Minibinder designs against a Caldicellulosiruptor ATPase domain

The target was the ATP-binding region ATPase domain protein from Caldicellulosiruptor.

Target sequence, possibly a single domain: MENKFLQLVFTSNLQLVKVVEKEILSFLTRETNISTDELLEFKLIVNELLINAVIHGNKGDSSKSVKVKVGIVDKKLSYIVVEDEGEGFDIGRVFKEYTPYDEKDEIEDLYEFGRGLMIVASLCEKVKQNQKGNKIVAVRRLKKEEDCYV

Starting binder sequence: MKEKEKKDLEEDFLEFIKEQIKPMQSAQRQYRKNKDLRDDPDKIKKELKEKFGKIFKEFAKDANEKAKKFFKHLYKRFLRLFADIMEDLKDE

A model of the two together, with the target as the first chain:
Amino acid sequence: MENKFLQLVFTSNLQLVKVVEKEILSFLTRETNISTDELLEFKLIVNELLINAVIHGNKGDSSKSVKVKVGIVDKKLSYIVVEDEGEGFDIGRVFKEYTPYDEKDEIEDLYEFGRGLMIVASLCEKVKQNQKGNKIVAVRRLKKEEDCYV
Amino acid sequence: MKEKEKKDLEEDFLEFIKEQIKPMQSAQRQYRKNKDLRDDPDKIKKELKEKFGKIFKEFAKDANEKAKKFFKHLYKRFLRLFADIMEDLKDE
């Protein structure tokens, strides 16, 4: 049985999300034999989880941090844990303090980020929060190799 | 009753997400296999934007206004995510 993991802590700002995402995807590429299609699905999952922690969890407070753990169990199962320092929120709540008619597209997208976790839910076997709501665990089964298609 | 309606709407959103991912995966494969197209990400972005729009219109056709807004925001989000993917592929 082989368990591998990557653990990161980063300052809560959007510019670091892409850097951390690349580290996670690089880890997955090194430690698994997943296809580029599956890696794209992981990119979507990771992006949603990290942006959620920065924007909805820490509310853009760059004095706070985001903790990330990504692990592989037996080359069959992956898990992603993202923890923010916020007060917590319920998955699926719509962020009503933010006006939807702000002229910037990024701000409009942020208004809907609470709903963006549905991307994670569509691609993962399990998505769970802790009781406080500041820690999300997503569990995804790794897809089998193409060799199974004969 | 209200729980069942909420569940059905969530299933529609999950299906919409999966249908948007398919053309992203196809476009990524096309980009990686065709070296001449790796220097023209705008062509691939335009083709993908058209496919995303078709899928959005199909799901939004009979949806209520709140659901249409959510599909529209997801549609915009997929356009941005794909632009990011294409930028990453250029750096390979």
């Amino acid at each position: 049985m082989e368990n591998k993991f990557l653990q990161l802590v980063f300052t809560s700002n959007l510019q670091l999300v892409k850097v951390v995402e690349k580290e996670i995807l690089s880890f997955l590429t090194r430690e698994t034999n997943i296809s580029t299609d599956e890696l794209l699905e992981f990119k979507l999952i990771v992006n949603e989880l990290l942006i959620n922690a920065v924007i909805h969890g820490n509310k853009g407070d760059s004095s706070k941090s985001v903790k990330v753990k990504v692990g592989i169990v037996d080359k069959k199962l992956s898990y992603i844990v993202v923890e923010d320092e916020g007060e917590g929120f319920d998955i699926g709540r719509v962020f009503k303090e933010y006006t939807p008619y702000d002229e910037k597209d990024e701000i409009e997208d942020l208004y809907e980020f609470g709903r963006g976790l549905m991307i994670v839910a569509s691609l993962c076997e399990k998505v769970k929060q802790n009781q406080k709501g500041n820690k999300i665990v997503a569990v995804r089964r790794l897809k089998k190799e193409e060799d199974c298609y004969v | 009753m209200k729980e069942k309606e909420k569940k059905d709407l969530e299933e529609d959103f999950l299906e919409f997400i999966k249908e948007q991912i398919k053309p992203m995966q196809s476009a990524q494969r096309q980009y990686r296999k065709n070296k001449d197209l790796r220097d023209d990400p705008d062509k691939i972005k335009k083709e993908l934007k058209e496919k995303f729009g078709k899928i959005f219109k199909e799901f939004a056709k009979d949806a209520n206004e709140k659901a249409k807004k959510f599909f529209k925001h997801l549609y915009k989000r997929f356009l941005r995510l794909f632009a990011d993917i294409m930028e990453d592929l250029k750096d390979e």

The structures and binding effects below, however plausible, were computed and not measured.

The first design changed binder Leu14 to Asn and Phe70 to Val. Leu14 had rested against target Met118, Ala121 and Ser122, and Phe70 against Arg115 and Met118. It was predicted to bind far worse than the start, which was retained. No reliable pose emerged. Lost hydrophobic cover over target Met118 was a possible cause, but neither edit was tested alone.

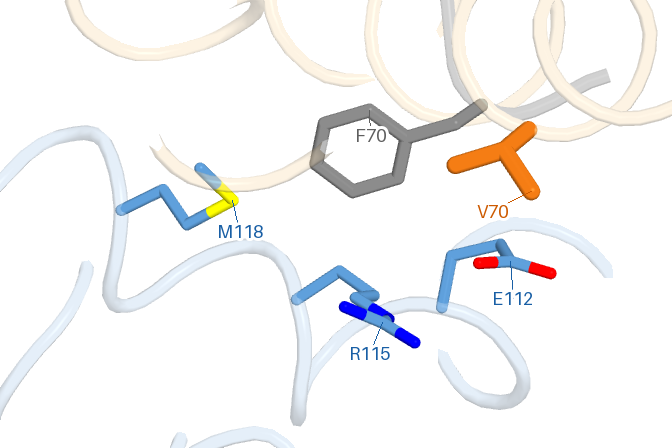
Phe70 to Val overlaid on the earlier pose, with the old side chain gray, the new one orange, and target Glu112, Arg115 and Met118 blue. Dashes in these pictures mark polar contacts in a single prediction; the text goes by what most predictions agree on, which may be fewer bonds.

Next, binder His73, beside target Glu112, went to Asp, and Leu81, on target Leu44, went to Phe. Predicted to bind far better, this became the best design so far. The pose shifted, Asp73 formed a salt bridge with target Arg115, and Phe81 spanned target Leu40, Lys43 and Leu44. Charge pairing and broader nonpolar contact may both have helped.

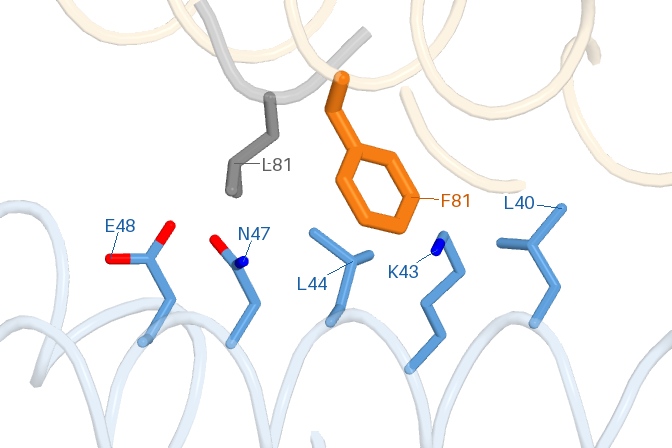
Leu81 to Phe, with target Leu40, Lys43 and Leu44.

On that background came Glu10 to Asn and Ile17 to Tyr. Glu10 had grazed target Phe95, while Ile17 sat against target Met118, Ile119 and Ser122. The pair was predicted to bind far worse and was dropped. The binder could not be placed reliably, perhaps because tyrosine was too bulky for that patch, though losing Glu10 could also have mattered.

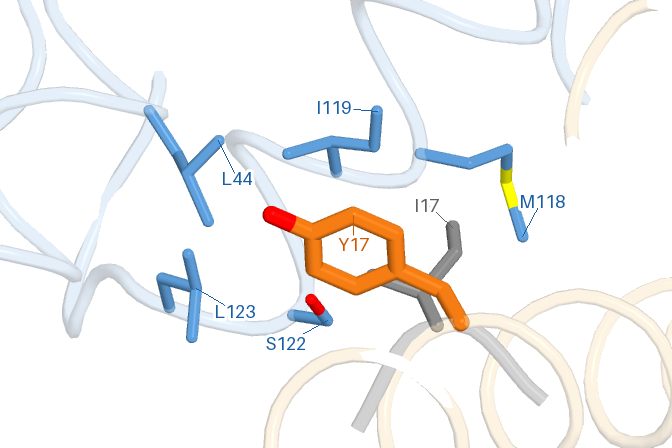
Ile17 to Tyr, with target Met118, Ile119 and Ser122.

Another design combined Met1 to Ser, Leu14 to Asn and Ala67 to Leu. Met1 had no lasting contact, Leu14 lay on target Ser122, and Ala67 brushed target Tyr111. It was predicted to bind about as well as the best design so far and was not adopted. Asn14 hydrogen-bonded to target Ser122, Ser1 and Leu67 held no contacts, and binder Ile17 lost target Met118. This tolerance of Asn14 cast suspicion on Val70 in the first design, although the pose had since moved.

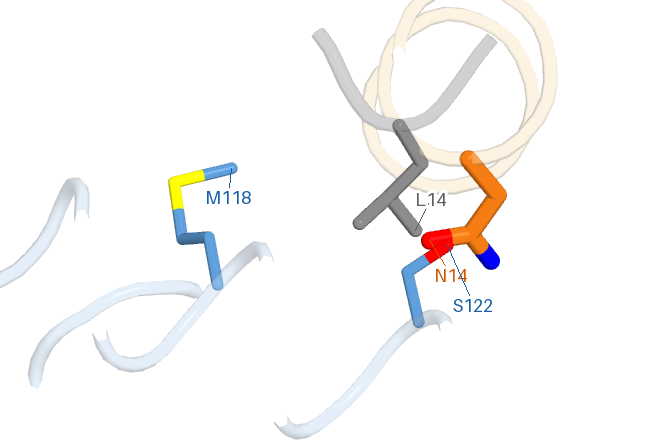
Leu14 to Asn, with target Met118 and Ser122.

Met1 to Gly was then paired with Lys66 to Glu. Only Lys66 had a steady partner, target Tyr111. This design, predicted to bind far worse, was discarded. It had no dependable pose, but the charge reversal may have brought repulsion from nearby target Asp105 and Glu108.

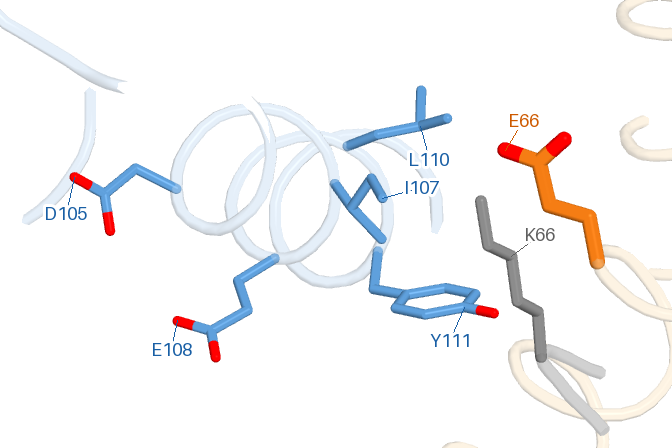
Lys66 to Glu, with target Asp105, Glu108 and Tyr111.

Leu9 to Asp and Phe81 to His followed. Leu9 had skimmed target Ile107, Leu110 and Tyr111, and Phe81 covered target Leu40, Lys43 and Leu44. The result was predicted to bind far worse, so neither edit was kept. No convincing complex formed. A carboxylate beside nonpolar target residues may have been costly, though its effect could not be separated from the histidine's.

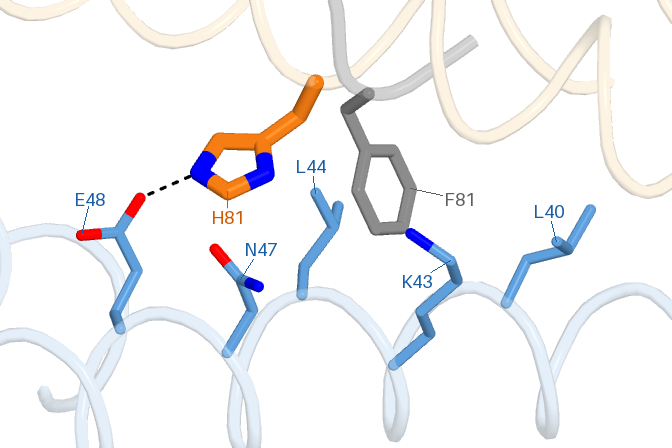
Phe81 to His, with target Leu40, Lys43 and Leu44.

The next edits were Lys2 to Asp, Phe70 to Ile and Arg77 to Ile. Lys2 had no steady partner, Phe70 touched target Tyr111 and Arg115, and Arg77 bridged to target Glu48 while lying against the like-charged Arg115. The design was predicted to bind better and became the best so far. Ile70 kept the old contacts and added target Met118, Ile77 met target Arg115 and Ile119, and Asp2 stayed free. Binder Arg80 took over the Glu48 bridge, while Ile17 lost target Met118 and Ser122. Removing repulsion while preserving a salt bridge plausibly helped, but no edit was isolated.

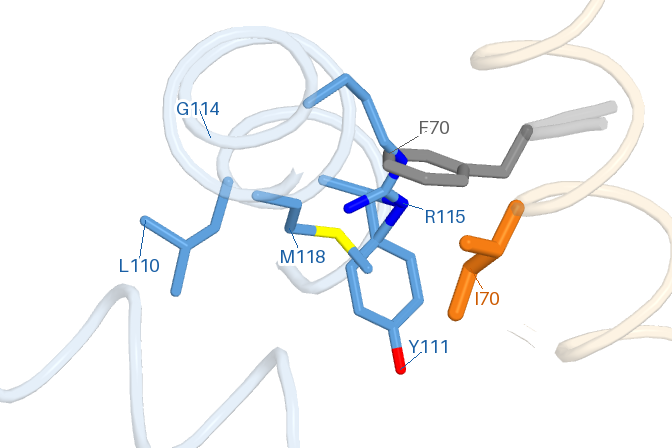
Phe70 to Ile, with target Tyr111, Arg115 and Met118.

Met24 to Ala, Gln28 to Tyr and Ile85 to Tyr were tried together. Met24 had lightly touched target Leu40, Gln28 had grazed target Thr36 and Leu40, and Ile85 lay on target Leu40 and Lys43. The binder was predicted to bind far worse, and the edits were dropped. With no trustworthy pose, a cavity or aromatic crowding around target Leu40 was only a guess.

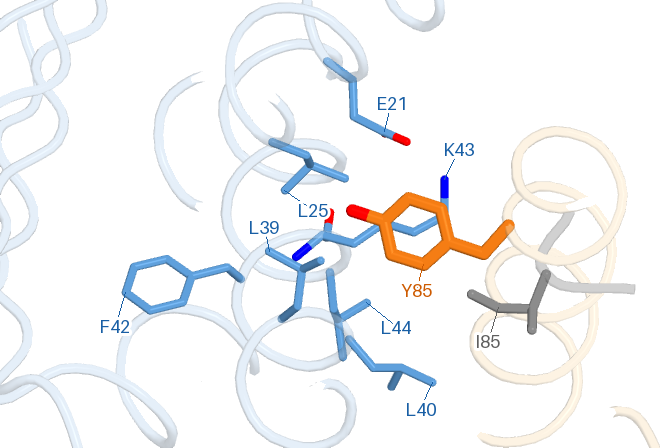
Ile85 to Tyr overlaid on the earlier pose, with target Leu40, Lys43 and Leu44.

Then came Ile21 to Val, Phe81 to His and Ile85 to Leu. Ile21 had contacted target Leu44 and Leu123; Phe81 and Ile85 shared target Leu40 and Lys43, with Phe81 also reaching Leu44. This combination was predicted to bind better, and all its edits were carried forward. His81 lay against target Leu44, Asn47 and Glu48, hydrogen-bonding to Glu48. Leu85 kept its predecessor's partners, and Val21 made only light contact. Binder Ile17 regained target Met118 and Ser122, Gln28 bonded to the target Thr36 backbone, and Phe78 lost target Leu44. A polar ring may have suited this boundary between nonpolar and polar surface, suggesting that Asp9 or the different background explained the earlier His81 result.

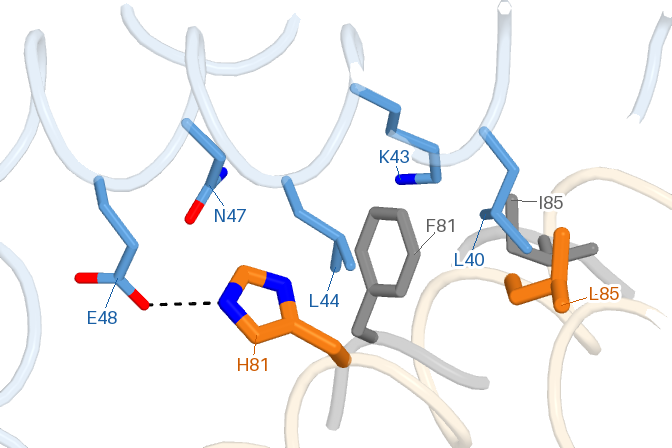
Phe81 to His and Ile85 to Leu, with target Leu40, Lys43, Leu44, Asn47 and Glu48.

From there, Glu10 went to Leu, Met24 to Leu and Arg32 to Lys. Met24 had covered target Leu40 and Leu44, while Glu10 and Arg32 just reached target Phe95 and Thr36, respectively. Predicted to bind worse, the design was set aside. The light contacts persisted, but Leu24 reached only Leu44. Binder Lys18 gained target Leu123, and Leu74 lost target Met118. Methionine's longer, flexible chain may have spanned the target leucines better, though Leu10 could have shared the blame.

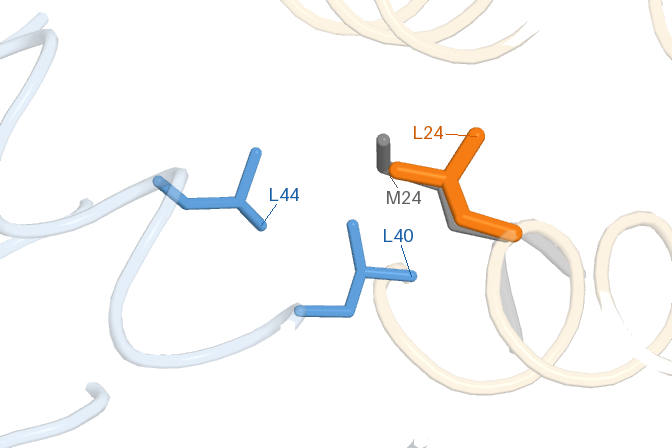
Met24 to Leu, with target Leu40 and Leu44.

Lys6 to Arg came with Glu92 to Gln. Lys6 had brushed target Lys96, and Glu92 had no stable contact. Predicted binding was about unchanged, and the best design so far stood. Arg6 grazed target Thr99 and Gln92 remained free, so both probably contributed little.

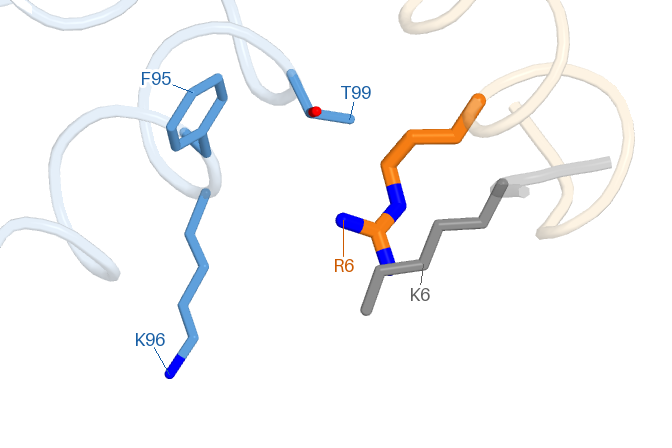
Lys6 to Arg, with target Phe95, Lys96 and Thr99.

Lys6 to Arg was also paired with Leu14 to Asp. Lys6 had been near target Lys96, and Leu14 lay on target Ser122 with a backbone hydrogen bond. This design was predicted to bind about equally well and was not kept. Arg6 had no steady contact, while Asp14 hydrogen-bonded to Ser122, which may have offset the lost packing.

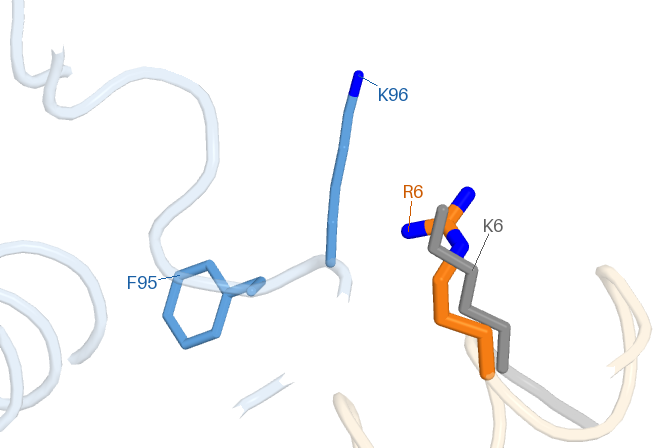
Lys6 to Arg, with target Phe95 and Lys96.

The following design changed Gln25 to Val and Phe78 to Val. Gln25 had hydrogen-bonded to target Glu41 and the Asp37 backbone while touching Leu40, and Phe78 had rested on target Ile119. It was predicted to bind far worse and was rejected. No clear pose resulted. Valine lacks both glutamine's amide and phenylalanine's reach, and either loss could have been responsible.

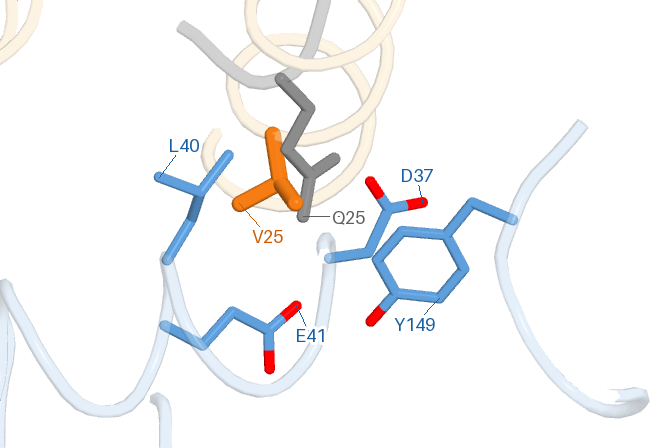
Gln25 to Val, with target Asp37, Leu40 and Glu41.

Lys18 to Tyr, Gln25 to Leu and Lys66 to Arg came next. Gln25 had held target Asp37, Leu40 and Glu41, whereas Lys18 and Lys66 only skimmed target Ser122 and Tyr98, respectively. The design was predicted to bind far worse, leaving the best so far unchanged. It lacked a reliable pose. Losing the hydrogen bonds of Gln25 was again a plausible but unisolated cause.

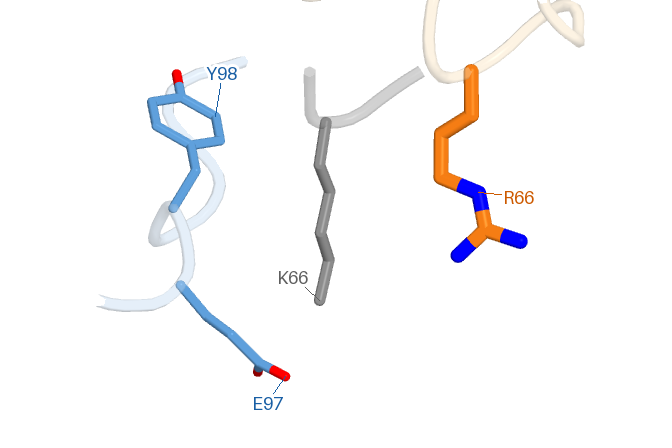
Lys66 to Arg overlaid on the earlier pose, with target Glu97 and Tyr98.

Lys6 to Arg and Glu10 to Leu were combined, replacing residues that grazed target Lys96 and Phe95, respectively. The pair was predicted to bind far worse and was dropped. No dependable complex emerged, which such faint contacts did not explain. Since Arg6 had been tolerated before, Leu10 or the combination seemed the likelier cause.

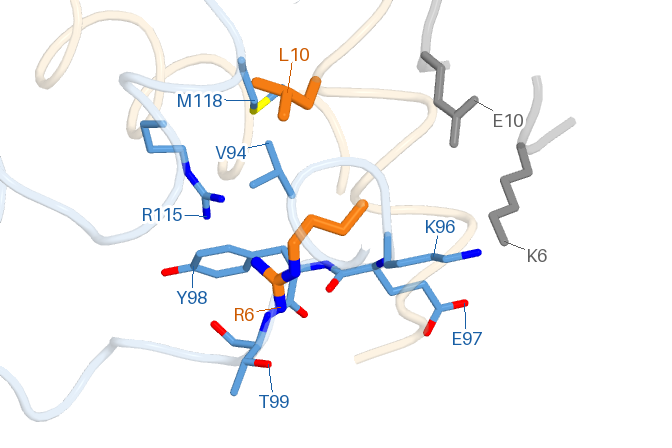
Glu10 to Leu and Lys6 to Arg overlaid on the earlier pose, with target Lys96, Tyr98 and Arg115.

Arg32 to Lys, Lys49 to Glu and Lys72 to Phe were made together. Only Arg32 had reached the target, lightly, at Thr36. The design was predicted to bind about the same and was not adopted. Lys32 still grazed Thr36, and binder Gln28 added contact there. Glu49 and Phe72 had no steady partners, probably explaining their tolerance.

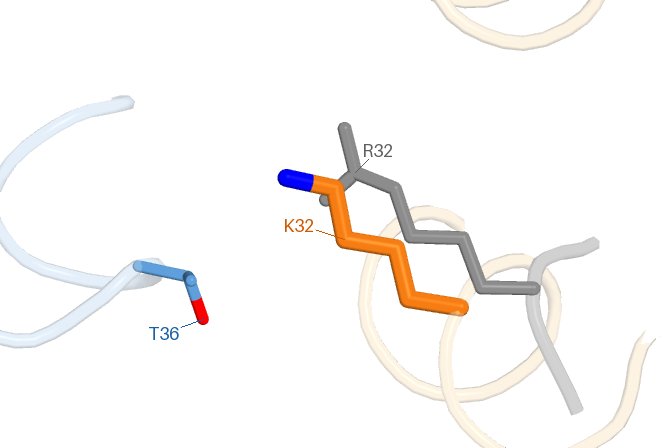
Arg32 to Lys, with target Thr36.

The best design overall was predicted to bind far better than the start, with a confidently modelled interface. It carried Lys2 to Asp, Ile21 to Val, Phe70 to Ile, His73 to Asp, Arg77 to Ile, Leu81 to His (by way of Phe) and Ile85 to Leu.

Its sequence: MDEKEKKDLEEDFLEFIKEQVKPMQSAQRQYRKNKDLRDDPDKIKKELKEKFGKIFKEFAKDANEKAKKIFKDLYKIFLRHFADLMEDLKDE

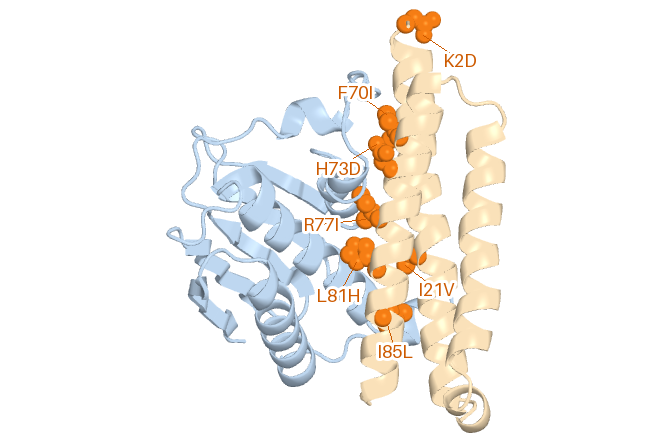
The whole final complex, with the target pale blue, the binder pale orange and side chains differing from the start as orange spheres.

The predictions favored a binder that covered two helical patches on the target with nonpolar side chains. Binder Phe13, Ile17, Ile70, Leu74, Ile77 and Phe78 gathered around target Met118 and Ile119, while Met24 and Leu85 covered the patch around target Leu40 and Leu44. At binder position 81, a ring featured in improved designs, ultimately a histidine that bonded to target Glu48.

Around that core, the predictions favored matched polar groups: an acid at binder position 73 and an uncharged residue at 77 beside target Arg115, Arg80 opposite target Glu48, and Gln25 bonding to target Asp37 and Glu41. Salt bridges from binder Arg29 to target Asp37, and from Asp84 and Asp88 to target Lys18 and Lys43, were present but never tested. Binder position 14 tolerated polar partners for target Ser122.

Changes to avoid, judging by predicted binding, included replacing binder Gln25, Met24 or Glu10, shrinking positions 70 or 78 to valine, placing tyrosine at 17, 28 or 85, and adding acids at 9 or 66. Every design combined edits, so each of these preferences remained an inference.